The target was a thioredoxin family protein from Bacillaceae. The binder, a nanobody, sat against its C-terminal portion, where exposed strands, loops and neighboring helices present a mix of hydrophobic and charged side chains.

Target sequence: MTLQEWELSEFQENVEGKKTFAYYLYTPMCGTCQVASKMLEVAKELTPDFIIGKSDLNFVPLLANRYEVESVPCLIIFEDGYPIDKIYAFRSVPDLLEKLNREKL

Starting nanobody: QVQLVESGGGLVQAGGSLRLSCAASGIDFNTYILAWYRQDPGKQRALVARIMPDGGARYDDSVKGRFTISRDNAKNTVHLQMNSLKPEDTAVYYCNARDYVSGQDYWGQGTQVTVSS

Structure prediction before any mutation:
């Protein structure tokens, strides 16, 4: 299944709502982002209850500063509206599933 | 320069209580996610409790209702109140502080908790 594209306001609503979710940041000109996106789509299919959204970093540039995003692709895992992990290495779907569930309480 | 120092560990009989404390120097806890982890011999550290900057707390299922994490940002401390202790709670407990913006982690040296039957 395709990941939902979030506007900045939708991202902010999930943070303010103290939700637990993963947020994927990419750019269209990023070759490795296509591979990362496919891996996340498979991971989402395997964990359908987990909220996952995405944004093109060009449309949310303030978030790069806010969360000190160093490069794309970047997956930020939020718990109760706080970022608890930043992931730049998309090694495999099993690895991503472990990270989505790692240190969850 | 950053230092986290745990205290309050020790030997206690099953059913007893301990209060772990962690004091920080070199950072202000205000913007940090704080946590307690435990480590059994030969195993990886496991998350026990986590408390967010706004005070929201979460617990591993095995300790819910028995343990309480709290923070005092003014005193730069985090605590773990451990009630109704069981022998299986025996472990080294570590204080952790994570800057949620940069992702930088800091760890204490650990404090031994031993629960005798």
């Amino acid at each position: 299944m395709t990941l939902q594209e979030w506007e900045l306001s939708e991202f902010q609503e999930n943070v303010e709502g103290k939700k637990t979710f993963a947020y994927y940041l990419y750019t269209p000109m990023c070759g490795t982002c296509q591979v990362a996106s496919k891996m996340l789509e498979v991971a989402k299919e395997l964990t359908p209850d987990f909220i996952i959204g995405k944004s093109d970093l060009n449309f949310v540039p303030l978030l790069a500063n806010r969360y000190e995003v160093e490069s794309v692709p970047c997956l930020i895992i939020f718990e109760d509206g706080y970022p608890i992990d930043k992931i730049y290495a998309f090694r495999s779907v099993p690895d991503l599933l472990e990270k989505l569930n790692r240190e969850k309480l | 320069q950053v230092q986290l120092v745990e205290s309050g560990g020790g030997l206690v009989q099953a059913g007893g209580s301990l209060r772990l404390s962690c004091a920080a120097s070199g950072i202000d806890f205000n913007t940090y996610i704080l946590a307690w982890y435990r480590q059994d011999p030969g195993k990886q550290r496991a998350l026990v409790a986590r408390i967010m900057p706004d005070g929201g707390a979460r617990y591993d299922d095995s300790v819910k209702g028995r343990f309480t994490i709290s923070r005092d940002n003014a005193k730069n401390t985090v605590h773990l109140q451990m009630n109704s202790l069981k022998p299986e709670d025996t472990a080294v407990y570590y204080c952790n502080a994570r800057d949620y913006v940069s992702g930088q982690d800091y760890w204490g040296q650990g404090t031994q908790v031993t629960v005798s039957s």

All structures and binding effects here were computed, not measured in a lab. Numbering runs sequentially along each chain rather than following an antibody scheme. Mutations are always in the binder, and each mutant was made from, and compared with, the best design so far.

## Mutant 1: CDR2 and CDR3

This combined R50→K, R58→L, R98→L and Y100→W. R50 had formed salt bridges with the target's E79 and E103, and R58 with its D80. R98 had hydrogen-bonded to the target's I84 backbone, while Y100 lay against its Y82 and P83.

Predicted affinity went sharply down, and no reliable pose emerged. Replacing the arginines may have cost polar anchors, though no single mutation could be blamed.

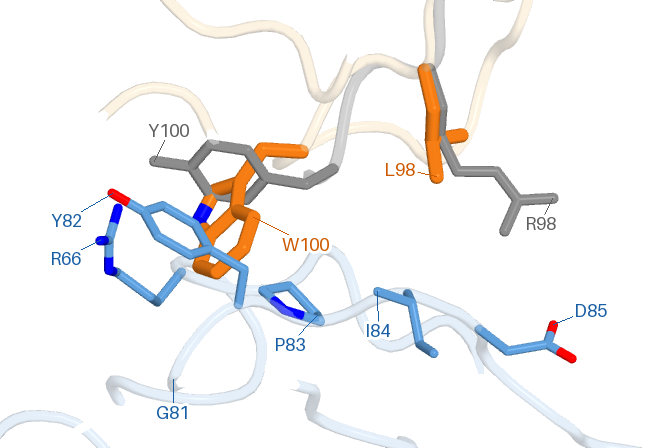
Y100→W and R98→L overlaid on the earlier pose near the target's Y82 to D85, with old side chains gray, new ones orange and target residues blue. Only one of the repeated predictions is pictured each time, with dashes for its possible hydrogen bonds; a bond that most other predictions lack is treated as absent in the text.

## Mutant 2: positions 58 and 102

R58→Y replaced the arginine contacting the target's E79, D80 and L105. S102→H changed a serine that only grazed its E68 and K86.

The models suggested this mutant should bind far less tightly, and they could not place it confidently. Tyrosine cannot form a salt bridge, so losing the charge beside the target's D80 was a likely contributor.

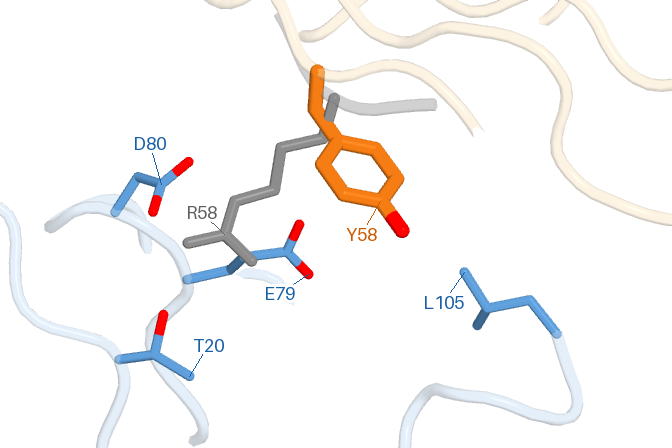
R58→Y beside the target's E79, D80 and L105.

## Mutant 3: positions 28, 57 and 101

D28→T and A57→T altered residues with no lasting target contact. V101→L replaced a valine that rested on the target's E68 and made a backbone hydrogen bond to its K86.

The interface was predicted to become weaker. L101 kept the backbone bond but lost the side-chain packing, and the binder's Y37 and R50 lost hydrogen bonds to the target's E103. Leucine's shape may have fitted poorly.

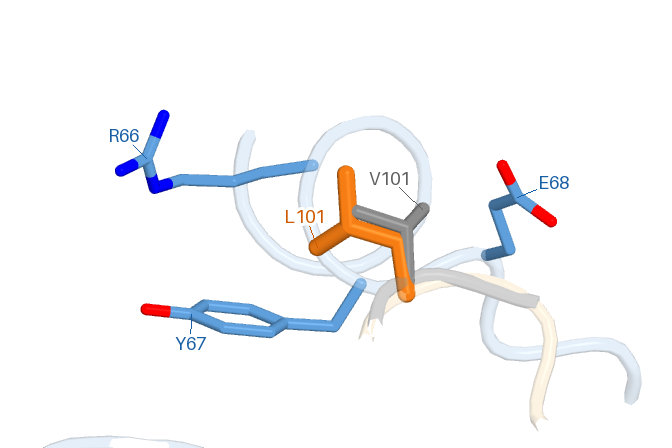
V101→L near the target's R66, Y67 and E68.

## Mutant 4: positions 100 and 103

Y100→S removed the ring lying on the target's Y82 and P83. G103→N added a side chain where there had been no steady contact.

The predicted binding outlook was strongly positive, making this the best design so far. S100 hydrogen-bonded to the backbone of the target's I84 and D85, and the binder's V101 gained packing on the target's Y67 and P83. N103 made only glancing contact. Serine may have let CDR3 settle closer to the strand, although neither mutation was tested alone.

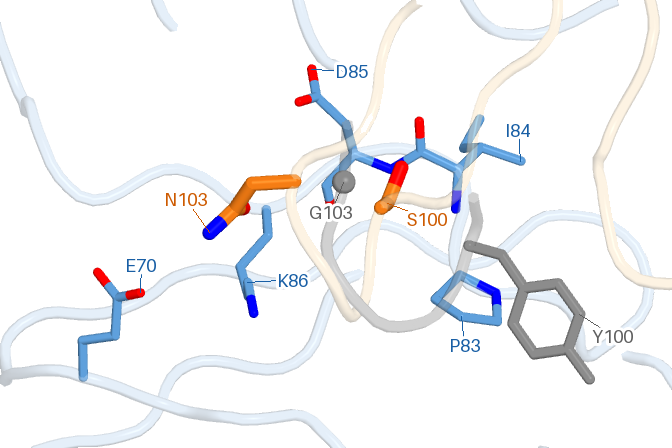
Y100→S and G103→N near the target's E70 and P83 to K86, with the old binder overlaid on the new pose.

## Mutant 5: positions 33 and 52

I33→F enlarged a residue touching the target's I84. M52→Y replaced a methionine lying against its E79 and Y82.

The pair was computed to be about neutral for binding and was not kept. F33 spread across the target's Y82, P83 and I84, and Y52 hydrogen-bonded to its E79 and D80. However, the pose shifted and the binder's D54 lost its salt bridge to the target's K18, so gains and losses may have canceled.

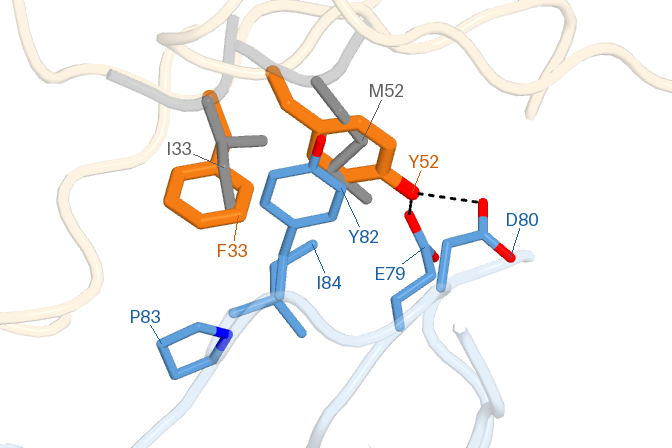
M52→Y and I33→F against the target's E79, D80 and Y82 to I84.

## Mutant 6: positions 54, 59 and 100

The mutations were D54→F, Y59→W and S100→F. D54 had engaged the target's K18 and Y82, Y59 had brushed its L105, and S100 had bonded to its strand backbone.

This mutant plausibly bound much worse, going by the prediction, and had no dependable pose. Several large rings arrived together while polar contacts were removed, leaving the cause unresolved.

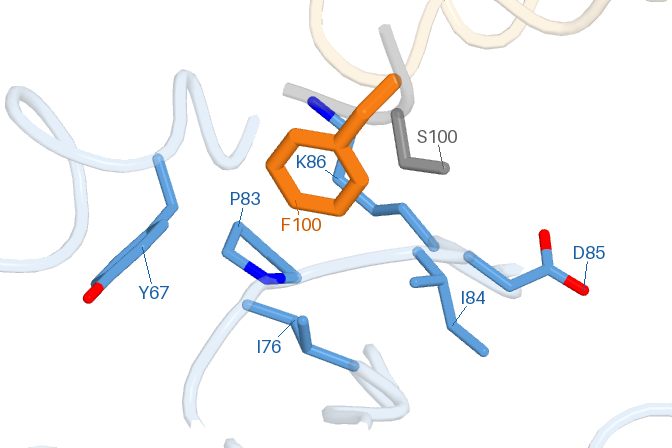
S100→F near the target's Y67, I76 and P83 to K86.

## Mutant 7: positions 33, 59 and 100

I33→V shortened the side chain on the target's I84, Y59→I changed a marginal contact with its L105, and S100→N replaced the backbone-binding serine.

Computed affinity fell steeply. N100 still hydrogen-bonded to the target's strand, but V33 no longer packed on the target's I84, and the binder's V101 came off the target's P83. The lost hydrophobic packing perhaps outweighed the polar contacts.

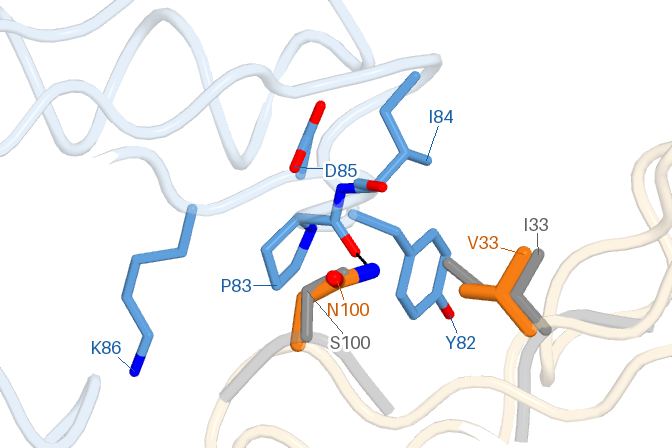
S100→N and I33→V along the target's Y82 to K86.

## Mutant 8: CDR2

This combined P53→G, D54→E and Y59→F. P53 and D54 had both leaned on the target's Y82, D54 also paired with its K18, and Y59 skimmed its L105.

The mutant was expected to bind far less tightly, with no trustworthy pose. Swapping rigid proline for flexible glycine could have loosened CDR2, but no contacts were available to confirm that.

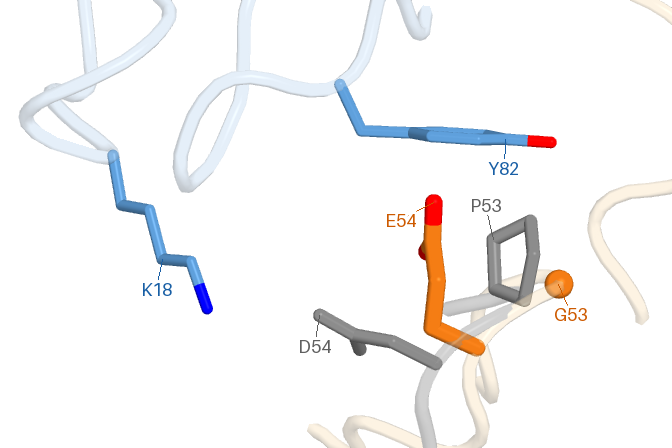
D54→E and P53→G beside the target's K18 and Y82.

## Mutant 9: positions 33, 52 and 100

I33→F and M52→Y returned, now with S100→F. The old residues had touched the target's I84, its E79 and Y82, and its I84 and D85, respectively.

The modelled interface became stronger, and this became the best design so far. The pose shifted much as in mutant 5, and F100 nestled among the target's Y67, I76 and P83 to K86. Since mutant 5 differed only at position 100, phenylalanine earned the credit in this background, probably by filling a largely hydrophobic pocket. Mutant 6 had carried the same residue in different company.

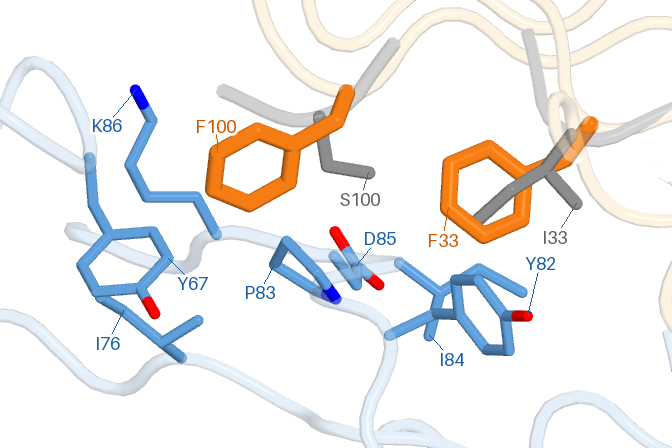
S100→F and I33→F against the target's Y67, I76 and Y82 to K86.

## Mutant 10: positions 30, 33, 57 and 101

N30→S and A57→T changed residues without steady contacts. F33→I removed the ring spanning the target's Y82 to I84, and V101→F enlarged the residue on its E68.

The predicted outlook was neutral, so nothing was carried forward. F101 added packing on the target's Y67, while I33 gave up its P83 and the binder's D54 came away from the target's Y82. These effects may have offset each other.

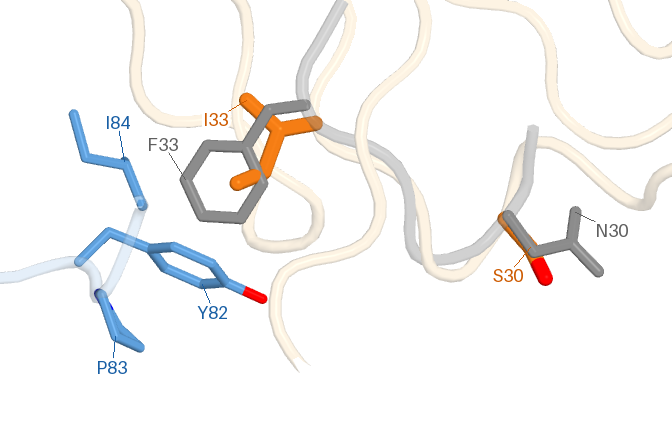
F33→I and N30→S, shown with the target's Y82, P83 and I84.

## Mutant 11: positions 33, 52 and 98

F33→W enlarged the ring on the target's Y82 to I84, and Y52→F removed the hydroxyl bonding to its E79 and D80. R98→G deleted a side chain that by now bonded to the target's I84 backbone and paired with its D85.

The combination was predicted to be highly unfavorable for binding, and no convincing pose was found. Stripping polar anchors from both loops was a reasonable explanation.

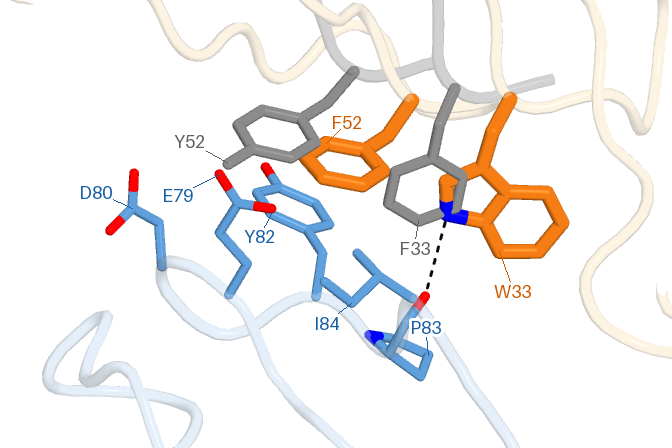
Y52→F and F33→W near the target's E79, D80 and Y82 to I84.

## Mutant 12: positions 33, 56, 100 and 101

This carried F33→R, G56→D, F100→M and V101→T. F33 had covered the target's Y82 to I84, G56 had grazed its Y82, F100 had filled the pocket, and V101 had touched its E68.

In the models, this plausibly made a much poorer binder. R33 found a salt bridge with the target's E79, but M100 packed only on its Y82 and T101 lost steady contact. The new charge pair apparently could not replace the aromatic packing.

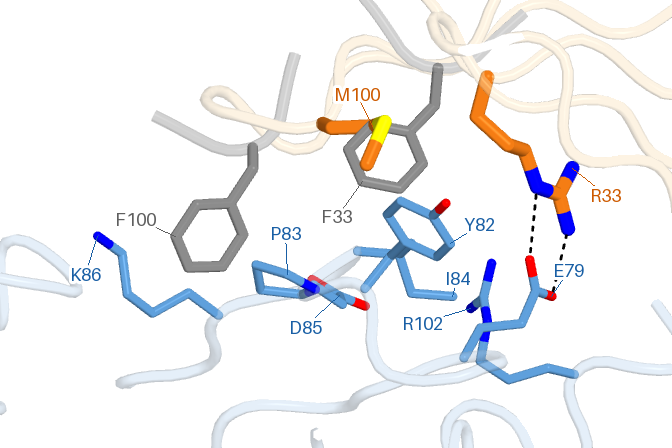
F100→M and F33→R near the target's E79, Y82 to K86 and R102.

## Mutant 13: positions 33, 100 and 101

F33→I and V101→F again changed the residues on the target's Y82 to I84 and E68. F100→Y added a hydroxyl to the ring in the pocket.

Predicted affinity dropped heavily. Y100 kept the pocket contacts and hydrogen-bonded to the target's Y67 backbone, but I33 was left barely in contact. The other two mutations had been tolerated in mutant 10, so suspicion fell on the hydroxyl, which may have been costly to bury or changed how the binder sat.

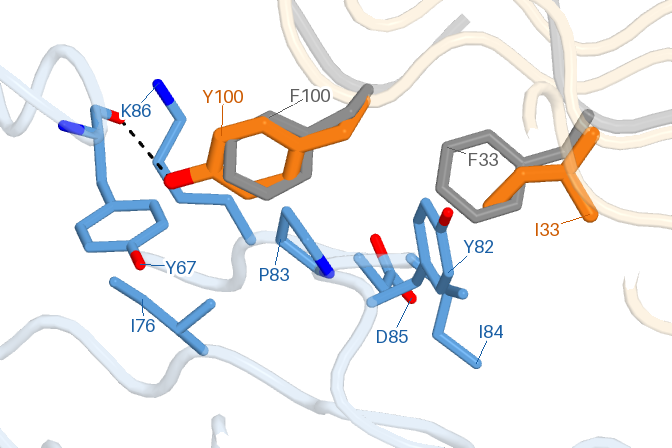
F100→Y and F33→I against the target's Y67, I76 and Y82 to K86.

## Mutant 14: positions 57, 101 and 104

A57→T and Q104→V changed residues with no steady contacts, and V101→F replaced the valine on the target's E68.

The prediction was that this mutant should bind more tightly, and it became the best design so far. F101 lay against the target's Y67 and E68, T57 just brushed its D80, and V104 made no lasting contact. The extra aromatic packing, this time with F33 retained, was the likeliest reason, though it was not isolated.

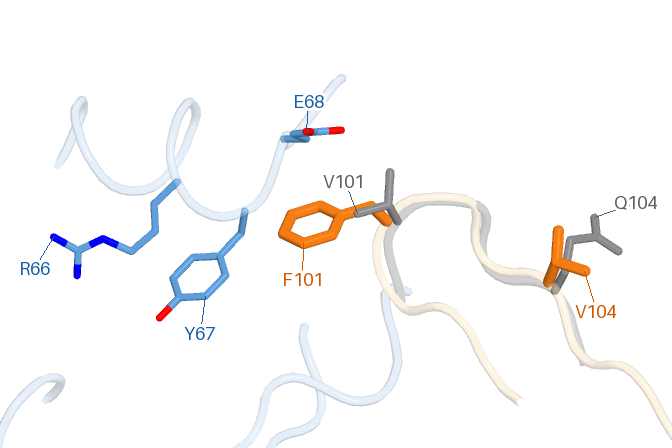
V101→F and Q104→V, shown with the target's R66, Y67 and E68.

## Mutant 15: CDR1 and position 102

The mutations were F29→L, Y32→V, L34→V and S102→K. None of the old residues touched the target consistently.

The interface was computed to become stronger, giving a new best design so far. The new residues made no steady contacts either, so contacts did not explain the gain. An effect on loop shape was possible.

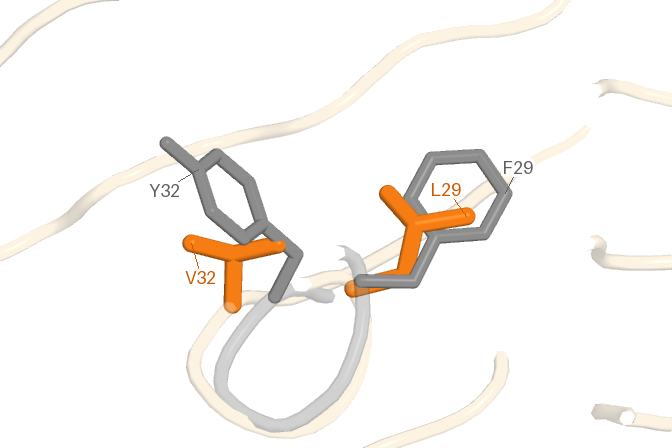
F29→L and Y32→V, with no target residue near enough to draw.

## Mutant 16: positions 33 and 58

F33→W enlarged the ring on the target's Y82 to I84. R58→H replaced an arginine now salt-bridged to its E79, D80 and E103.

The modelled binding outlook was negative. W33 hydrogen-bonded to the target's P83 backbone but left its Y82, and H58 hydrogen-bonded to its D80 without any salt bridges. Shorter and mostly uncharged, histidine probably suited this acidic cluster less well.

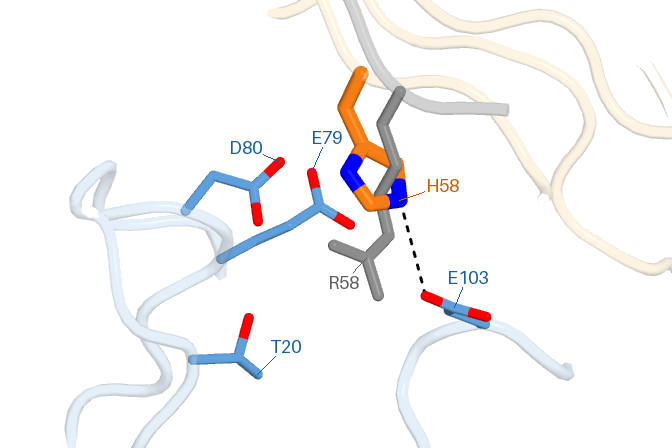
R58→H beside the target's E79, D80 and E103.

## Mutant 17: positions 54, 100 and 101

D54→M removed a hydrogen bond to the target's Y82. F100→R and F101→H replaced the rings in its pocket and on its Y67 and E68.

These were computed to be very unfavorable for binding. The nanobody adopted a different pose, with R100 paired to the target's D85, H101 on its R91, and M54 in the pocket. The pocket presumably did not welcome a charged side chain.

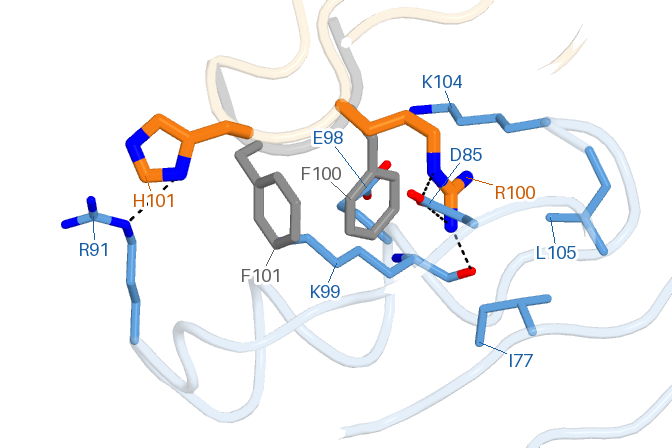
F100→R and F101→H near the target's D85, R91 and K99, with the old binder overlaid on the new pose.

## Mutant 18: positions 58, 96, 98 and 100

This combined R58→E, N96→E, R98→T and F100→W. R58 had bridged the target's acidic cluster, N96 had grazed its R102, R98 had held its I84 and D85, and F100 had occupied the pocket.

The mutant plausibly bound far worse, by prediction, and its placement was uncertain. Glutamate facing the target's acids was an obvious suspect, as were the lost R98 contacts and the bulkier ring.

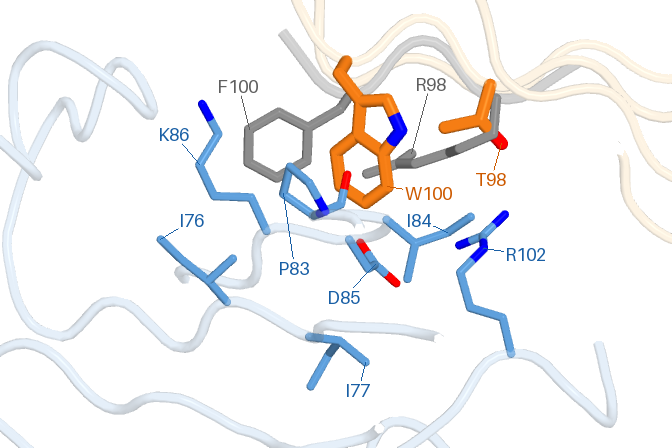
F100→W and R98→T overlaid on the earlier pose near the target's I76, P83 to K86 and R102.

## Mutant 19: positions 100 and 101

F100→I replaced the pocket ring with a branched side chain, and F101→Y added a hydroxyl to the ring on the target's Y67 and E68.

Predicted affinity was far down. I100 reached only the target's P83 and I84, and Y101 only its E68. Both had lost the target's Y67, suggesting that hydrophobicity was not enough without the right reach and shape.

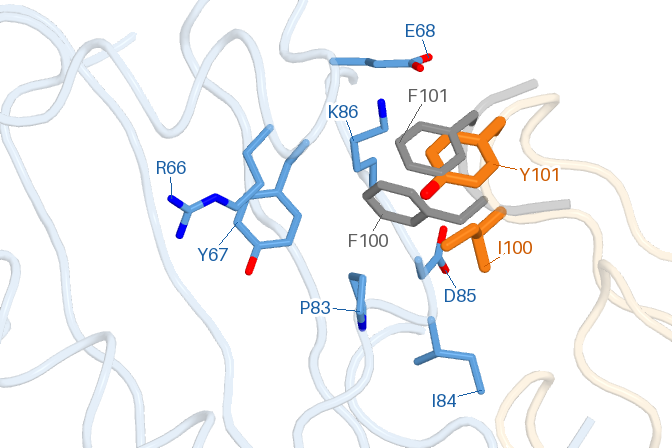
F100→I and F101→Y near the target's Y67, E68 and P83 to K86.

## What the predictions favor

The best design overall was mutant 15, which also inherited the changes from mutants 4, 9 and 14. It had a confidently modelled interface and was predicted to bind far better than the starting nanobody.

Final nanobody: QVQLVESGGGLVQAGGSLRLSCAASGIDLNTVFVAWYRQDPGKQRALVARIYPDGGTRYDDSVKGRFTISRDNAKNTVHLQMNSLKPEDTAVYYCNARDFFKNVDYWGQGTQVTVSS

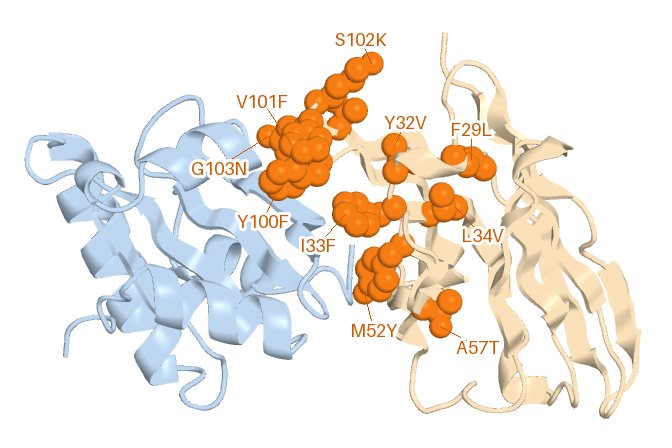
The final complex, with the target pale blue, the binder pale orange and side chains that differ from the start as orange spheres.

The predictions favored aromatic packing flanked by polar anchors. The clearest preference was for phenylalanine at binder position 100, in the pocket formed by the target's Y67, I76 and P83 to K86. Serine there had been a workable alternative, apparently by bonding to the strand instead. The binder's F33 covered the target's Y82 to I84, and its F101 covered the target's Y67 and E68, though neither was tested alone.

Around that core, the target's acidic E79, D80 and E103 favored positive or hydrogen-bonding partners, supplied by the binder's R50, R58 and Y52. The binder's R98 held the target's I84 backbone and D85, its D54 bonded to the target's Y82, and framework residues 44 to 47 lay along the target's C-terminal tail.

The predictions argued against replacing the binder's R58, R98 or D54, and against exchanging its F100 for a charged, aliphatic, hydroxylated or larger side chain. Those warnings came from combined mutations, so they apply more firmly to the combinations than to any single change.